Scientist: Which surface of the target, an OmpA family protein from Oxalobacteraceae, does this nanobody cover?

Colleague: A patch made of a hydrophobic strand, nearby loops and parts of two helices. The structures we discuss are computed, and every rise, fall or standstill in affinity is likewise an estimate rather than a measurement.

Scientist: The target sequence is: MYKTYHLAVAFLLVAASHVVSAQAEYQGTPVSTTVFILFANGSTAFRPTTASVETLLNARDAAMVTIRGRTSTNTPTAQDEALALARATAARAYLIRQGVSPLKIMVNYASASDFIADNATAAGRLENQRVEIDLVHVPSNLKESQQ

The starting nanobody, our first baseline, is: QVQLQESGGGLVQAGGSLRLSCAASGGNIDDYVLAWFRQAPGKAREFAAGIIWIIDDADYEDSVKGRFTISRDNAKNTMYLQMNSLKPEDTAVYYCAALRLIPPFSWTKASSYDYWGKGTQVTVSS

Backbone model:
Amino acid sequence: MYKTYHLAVAFLLVAASHVVSAQAEYQGTPVSTTVFILFANGSTAFRPTTASVETLLNARDAAMVTIRGRTSTNTPTAQDEALALARATAARAYLIRQGVSPLKIMVNYASASDFIADNATAAGRLENQRVEIDLVHVPSNLKESQQ
Amino acid sequence: QVQLQESGGGLVQAGGSLRLSCAASGGNIDDYVLAWFRQAPGKAREFAAGIIWIIDDADYEDSVKGRFTISRDNAKNTMYLQMNSLKPEDTAVYYCAALRLIPPFSWTKASSYDYWGKGTQVTVSS
């Protein structure tokens, strides 16, 4: 018999008669991994840490990659939105150079929002000026018990 | 896992200068925030200055701004603290500390730091 999974997007799997075997076609629950990349004030230089480089190698086999560019400013402006977009664009360019298909990369950007630290402090602003890269993987499950 | 070794502490007259060093080994230093904490007699260990290594960006506790400068030498995996215009109130044991760069993190709180040096004594005489 078969096992079925739930997806944020997708799905999928069968009748009794015949046990053995197992069968095909359902997908595992999507798994999300988030990588954070910080930027110096006003910078768009994409500088992943060694640990981030290693994790981002997994982007090649992700089903979807979402990049979120952010700023630490208090008031949204066109310049800050352009900065958020430029950060996300730098991350996208990096992933394409690493062999990730452009067709599975989605870019999102916003200024002065989605803070993860206290934006009233200089230390917190350094955490908020960032890109988040979400890697979504769908595990491949074959329905077999091996024995 | 990173190992940290401080040096450069000593006795200095008020108004003088010292430069502390923190040599890091045993890890990929780009993966860390490094910081200087200090502990005055009878007080809690307090943040003085910190640096996000990969972006070379720093922040300071208000009482040391303008007098202390944190910097790095990436080739030597060494962080420095240049301390100018020293005051008797700066007398403390100074610790180098490291915290993994995984946001969100509270980089001014000592409890966030996983790796610590042994400390180096700074004494400012009046």

Numbering is sequential along each chain, without an antibody scheme. What does Asp31Leu/Pro104Tyr do?

Colleague: Predicted affinity decreases sharply. The binder's Asp31, in CDR1, hydrogen-bonds to target Thr49 and the backbone of Thr50 and Ala51, while Pro104 in CDR3 rests on target Ile116. Leucine's side chain cannot make such bonds, but the mutant has no reliable pose, and either change could be responsible.

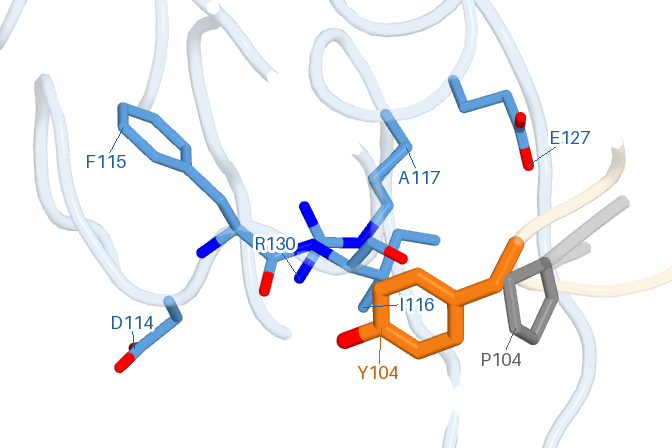
Pro104Tyr overlaid on the earlier pose near Ile116 and Glu127, with the old side chain gray, the new one orange and target residues blue. These views use one predicted model apiece and draw its polar contacts as dashes; the discussion ignores those that don't recur across predictions.

Scientist: And Asp31Gln by itself?

Colleague: It is expected to reduce affinity. The binder sits differently, with glutamine touching target Ile37, Leu38 and Thr49 and bonding to the Leu38 backbone. The original bonds are gone, suggesting that a longer, neutral side chain cannot stand in for aspartate.

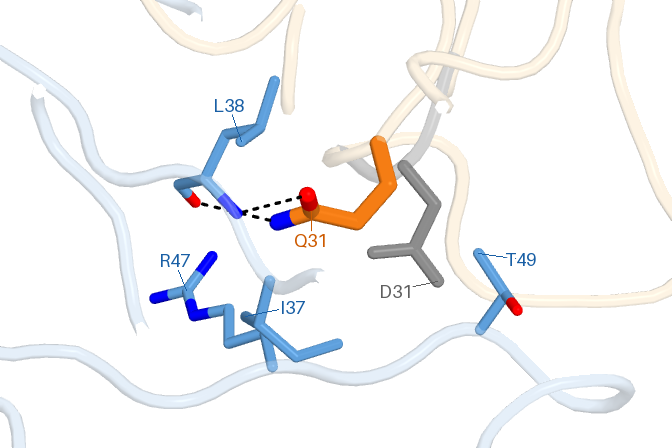
Asp31Gln near target Ile37, Leu38 and Thr49, with the old binder overlaid on the new pose.

Scientist: What about Ile54Arg, in CDR2?

Colleague: A large predicted loss. Isoleucine lies against Arg47 and Thr49 in a target loop, and with arginine no dependable pose emerges. A long, positive side chain beside Arg47 may be both crowded and repelled.

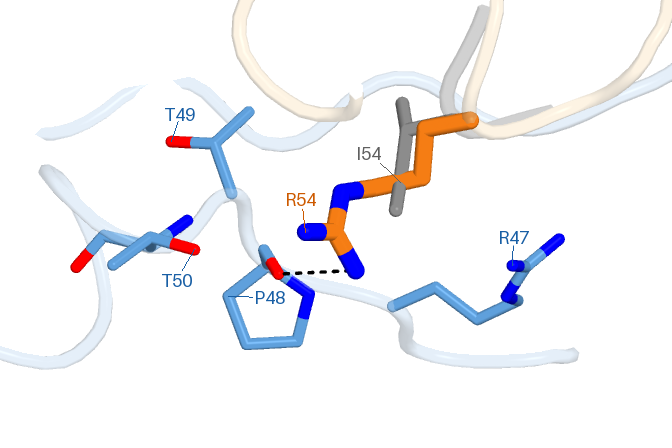
Ile54Arg beside target Arg47, Pro48 and Thr49.

Scientist: How does Asp31His/Leu101Phe fare?

Colleague: Predicted affinity falls steeply. The mutant gives up Asp31 and enlarges Leu101, a CDR3 residue touching Leu38 on the target's strand. Its placement is uncertain, and the two effects cannot be separated.

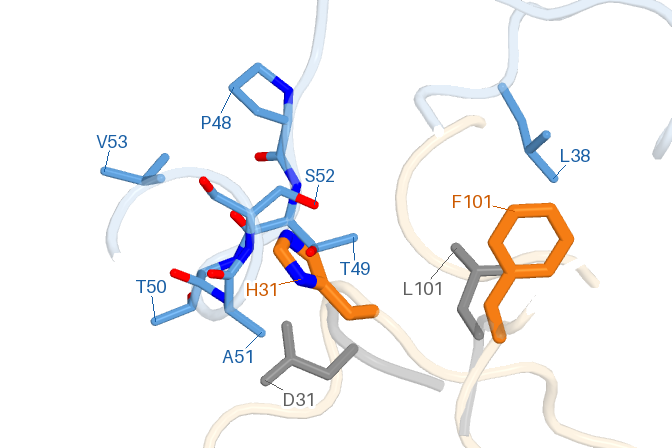
Asp31His/Leu101Phe overlaid on the earlier pose near target Leu38, Thr49, Thr50 and Ala51.

Scientist: What happens with Ile54Asp?

Colleague: It is expected to reduce affinity greatly. Aspartate might seem a natural partner for target Arg47, yet no convincing complex forms. Perhaps stripping water from a charge where isoleucine sat costs more than any attraction repays.

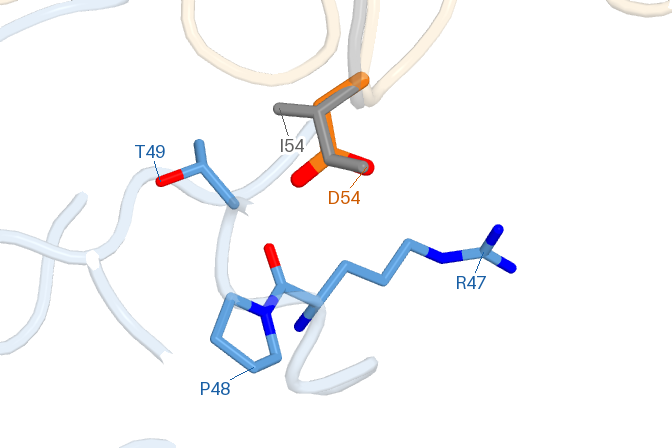
Ile54Asp overlaid on the earlier pose beside target Arg47 and Thr49.

Scientist: And Pro103Phe, in CDR3?

Colleague: That gives a predicted loss. Phenylalanine keeps proline's contacts with target Phe36 and Leu38 and also reaches Ile116, but the binder's Pro104 loses touch with Ile116. The ring may simply displace its neighbor, while removing a proline that stiffens the loop.

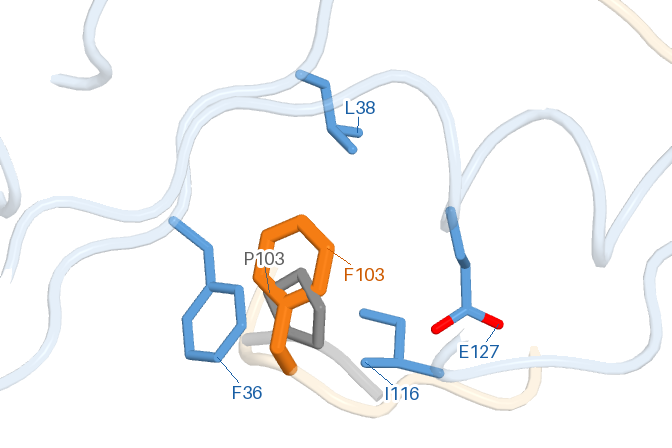
Pro103Phe among target Phe36, Leu38 and Ile116.

Scientist: What does Ile52Tyr do?

Colleague: Predicted affinity decreases markedly. This CDR2 isoleucine meets Leu126 on a target helix, a simple hydrophobic pairing. The mutant cannot be placed reliably, so I can only infer that tyrosine is too bulky there.

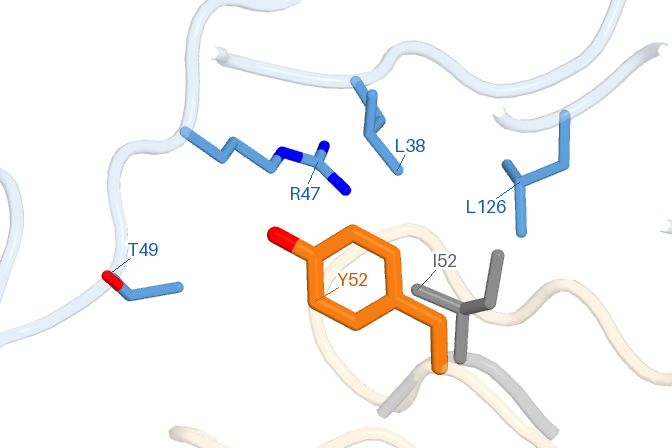
Ile52Tyr with target Leu38, Arg47, Thr49 and Leu126.

Scientist: How about Phe105Gln, in CDR3?

Colleague: Predicted affinity increases, and this becomes the baseline. Glutamine gives up the ring's packing against target Leu38 and Glu127 but keeps the main-chain hydrogen bond to Glu127. The binder's Trp107 trades its bond to the target's Ala123 backbone for a bond and packing with Glu127, and Asp31 gains contact with target Thr50. Removing the ring may let tryptophan settle against the glutamate.

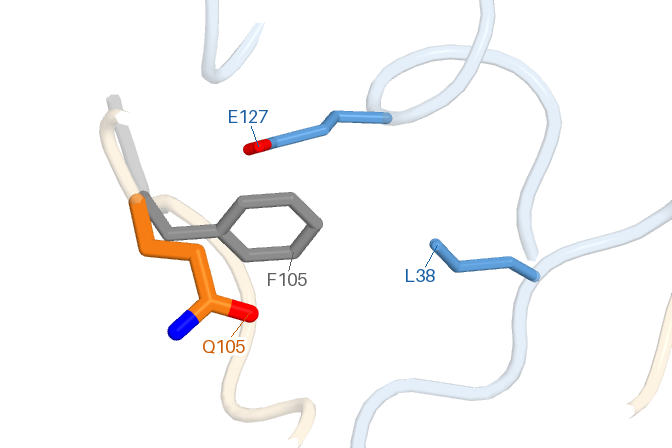
Phe105Gln near target Leu38 and Glu127.

Scientist: On that baseline, what does Ile54Asn give?

Colleague: A predicted gain, so it is carried forward too. In the baseline, isoleucine only leans on target Arg47, whereas asparagine hydrogen-bonds to its backbone and touches Thr49. In CDR1, Asp30 gains bonds to target Thr50, including its backbone, and Asp31 now contacts Ala51. A small, neutral amide seems to supply polarity without the charge of arginine or aspartate.

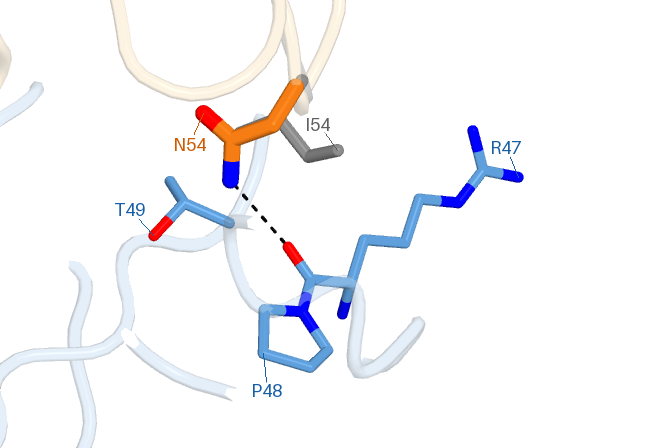
Ile54Asn beside target Arg47, Pro48 and Thr49.

Scientist: And next door, Ile55Phe?

Colleague: A large decrease in affinity is predicted. Isoleucine nestles against target Leu38, Phe39 and Ala40, where the strand becomes a loop. Phenylalanine yields no trustworthy pose despite also being hydrophobic, which suggests that shape matters here.

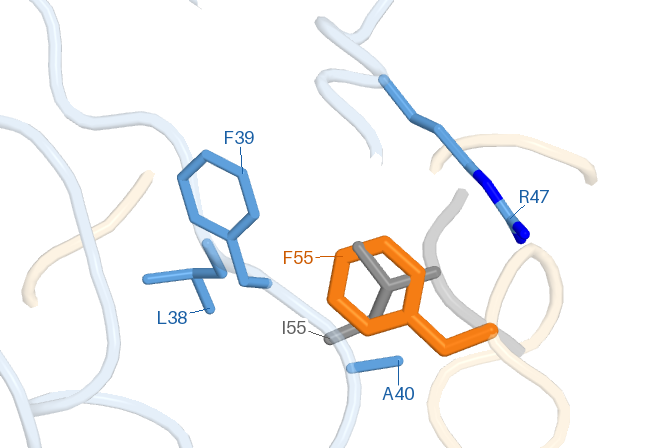
Ile55Phe with target Leu38, Phe39, Ala40 and Arg47.

Scientist: What about Ala58Glu, also in CDR2?

Colleague: Predicted affinity is essentially unchanged, and the baseline keeps alanine. Both side chains only graze target Leu126, so the added charge probably has little to interact with.

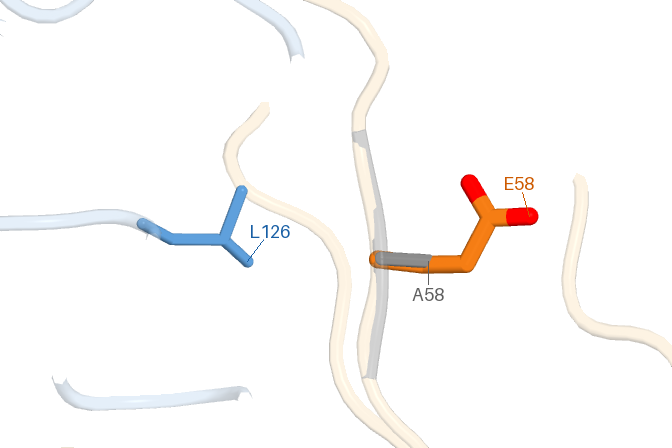
Ala58Glu near target Leu126.

Scientist: How does Asp31Phe come out?

Colleague: As a heavy predicted loss. Aspartate bonds to the backbone of target Thr50 and Ala51, at the start of a helix. A phenyl ring cannot replace those bonds, and the binder finds no clear position.

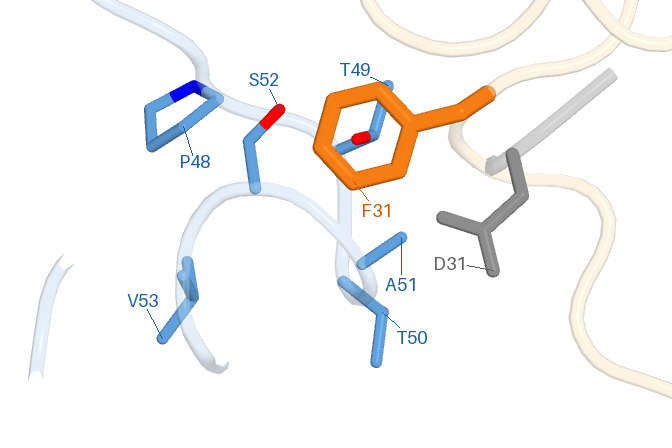
Asp31Phe overlaid on the earlier pose near target Thr49, Thr50 and Ala51.

Scientist: And Ile55Asp/Ala58Ser?

Colleague: The pair is expected to reduce affinity severely, and leaves the pose unresolved. I suspect the charge replacing isoleucine against target Leu38 and Phe39, since position 58 has little contact and tolerates glutamate. Neither change appears alone, though.

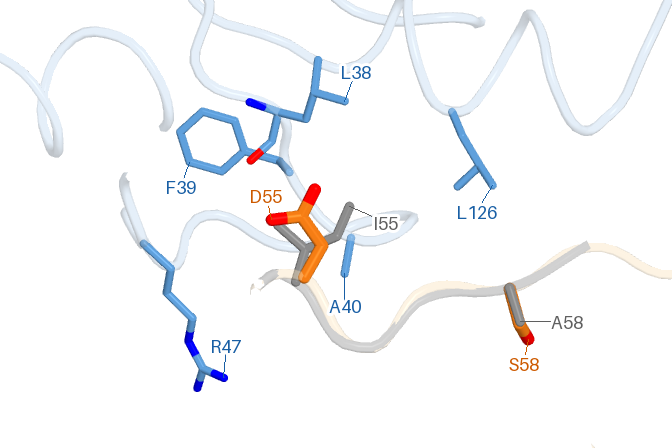
Ile55Asp/Ala58Ser overlaid on the earlier pose near target Leu38, Phe39, Ala40 and Leu126.

Scientist: What does Asp31Asn do?

Colleague: Predicted affinity drops sharply, with no credible pose. Asparagine is nearly aspartate's size, so this points to charge. Backbone NH groups at the start of a helix favor a negative partner, which may explain why every replacement here accompanies a loss.

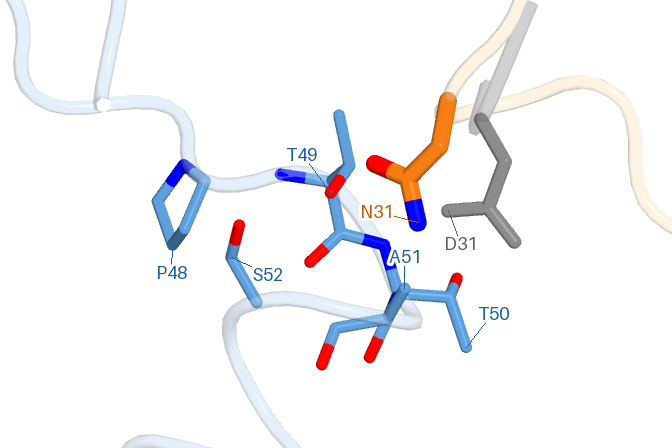
Asp31Asn overlaid on the earlier pose near target Thr49, Thr50 and Ala51.

Scientist: What about Asp57Thr/Asp59Leu, in CDR2?

Colleague: It is expected to enhance affinity, and becomes the baseline. Threonine keeps aspartate's contact with target Leu126, but loses the contact with Ala40 and a bond to the Asn41 backbone. Leucine lies on target Ala122 and Ala123, as aspartate did. Uncharged side chains plausibly suit this nonpolar helix face better, although neither change can be credited separately.

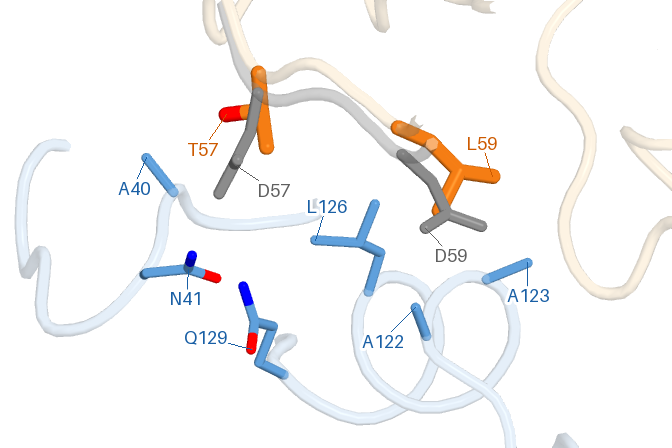
Asp57Thr/Asp59Leu with target Ala40, Asn41, Ala122, Ala123 and Leu126.

Scientist: And Asn54Asp?

Colleague: There is a large predicted loss. Aspartate still touches target Thr49, but the bond to the Arg47 backbone disappears, perhaps because aspartate lacks the amide's hydrogen-bond donor. The binder shifts, its Asn28 leaves target Thr50, and Asp31 loses both bonds to the helix backbone.

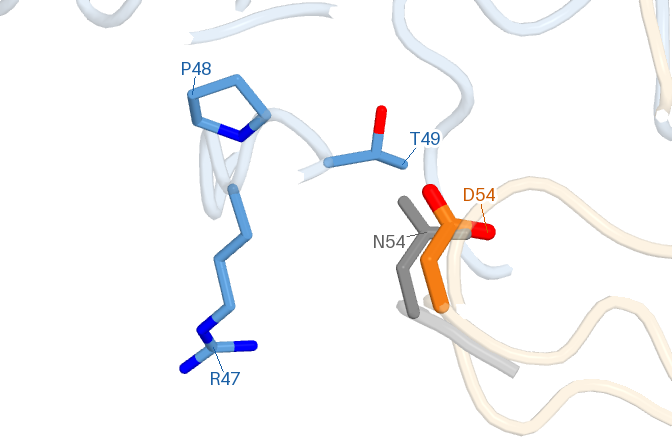
Asn54Asp beside target Arg47, Pro48 and Thr49.

Scientist: How does Ile55Trp/Leu59Phe fare?

Colleague: Predicted affinity decreases greatly. Both rings keep the old contacts, with tryptophan adding target Ala40 and phenylalanine adding Leu126. The binder's Asp31 gains contacts with target Thr49 and Thr50, and Pro104 reaches Phe36, but Asn28 and Asp30 lose their hold on Thr50. The contacts alone don't explain so large a drop. Excess bulk at 55 would fit the Ile55Phe result, though either change could contribute.

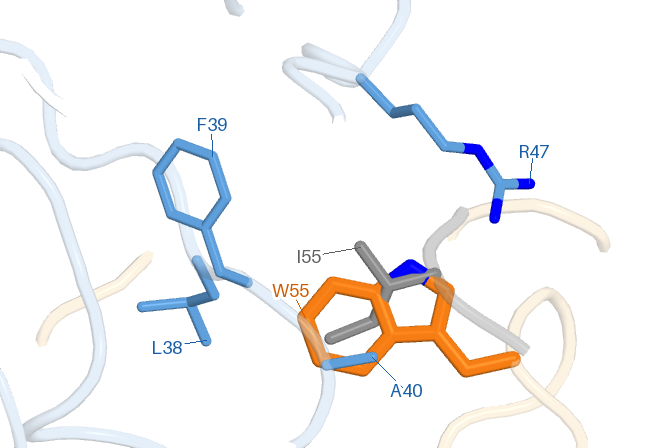
Ile55Trp with target Leu38, Phe39, Ala40 and Arg47.

Scientist: Which design is best overall?

Colleague: The one carrying Ile54Asn/Asp57Thr/Asp59Leu/Phe105Gln, with a large predicted gain over the start and a confidently modelled interface.

Its sequence is: QVQLQESGGGLVQAGGSLRLSCAASGGNIDDYVLAWFRQAPGKAREFAAGIIWNIDTALYEDSVKGRFTISRDNAKNTMYLQMNSLKPEDTAVYYCAALRLIPPQSWTKASSYDYWGKGTQVTVSS

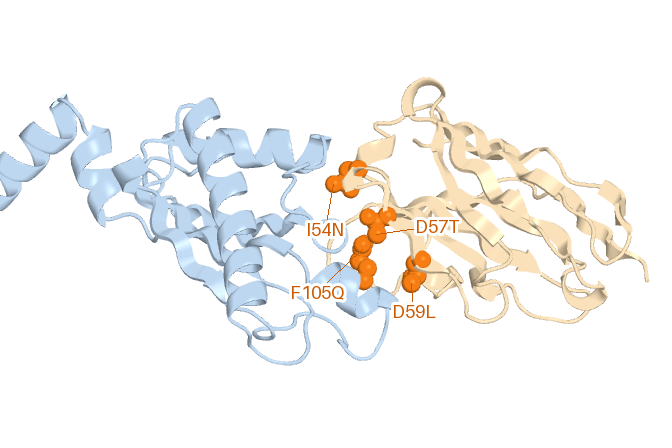
The final complex, with the target pale blue, the binder pale orange and side chains that differ from the start as orange spheres.

Scientist: So what does this target want from a binder?

Colleague: The predictions favor a polar anchor beside compact hydrophobic packing. The anchor is the binder's Asp31, helped by Asp30, at the helix beginning with target Thr50, plus a neutral Asn54 bonding to the target's Arg47 backbone.

For packing, they favor Ile55 against target Leu38 and Phe39, Ile52 against Leu126, and the uncharged pair Thr57 and Leu59 along that same helix. In CDR3, Leu101, Pro103 and Pro104 cover target Phe36, Leu38 and Ile116, while glutamine at 105 appears to let Trp107 engage Glu127.

They argue against replacing Asp31, putting either charge at 54, or placing aromatic rings at 52, 55 or 103, even where a larger side chain touches more of the target.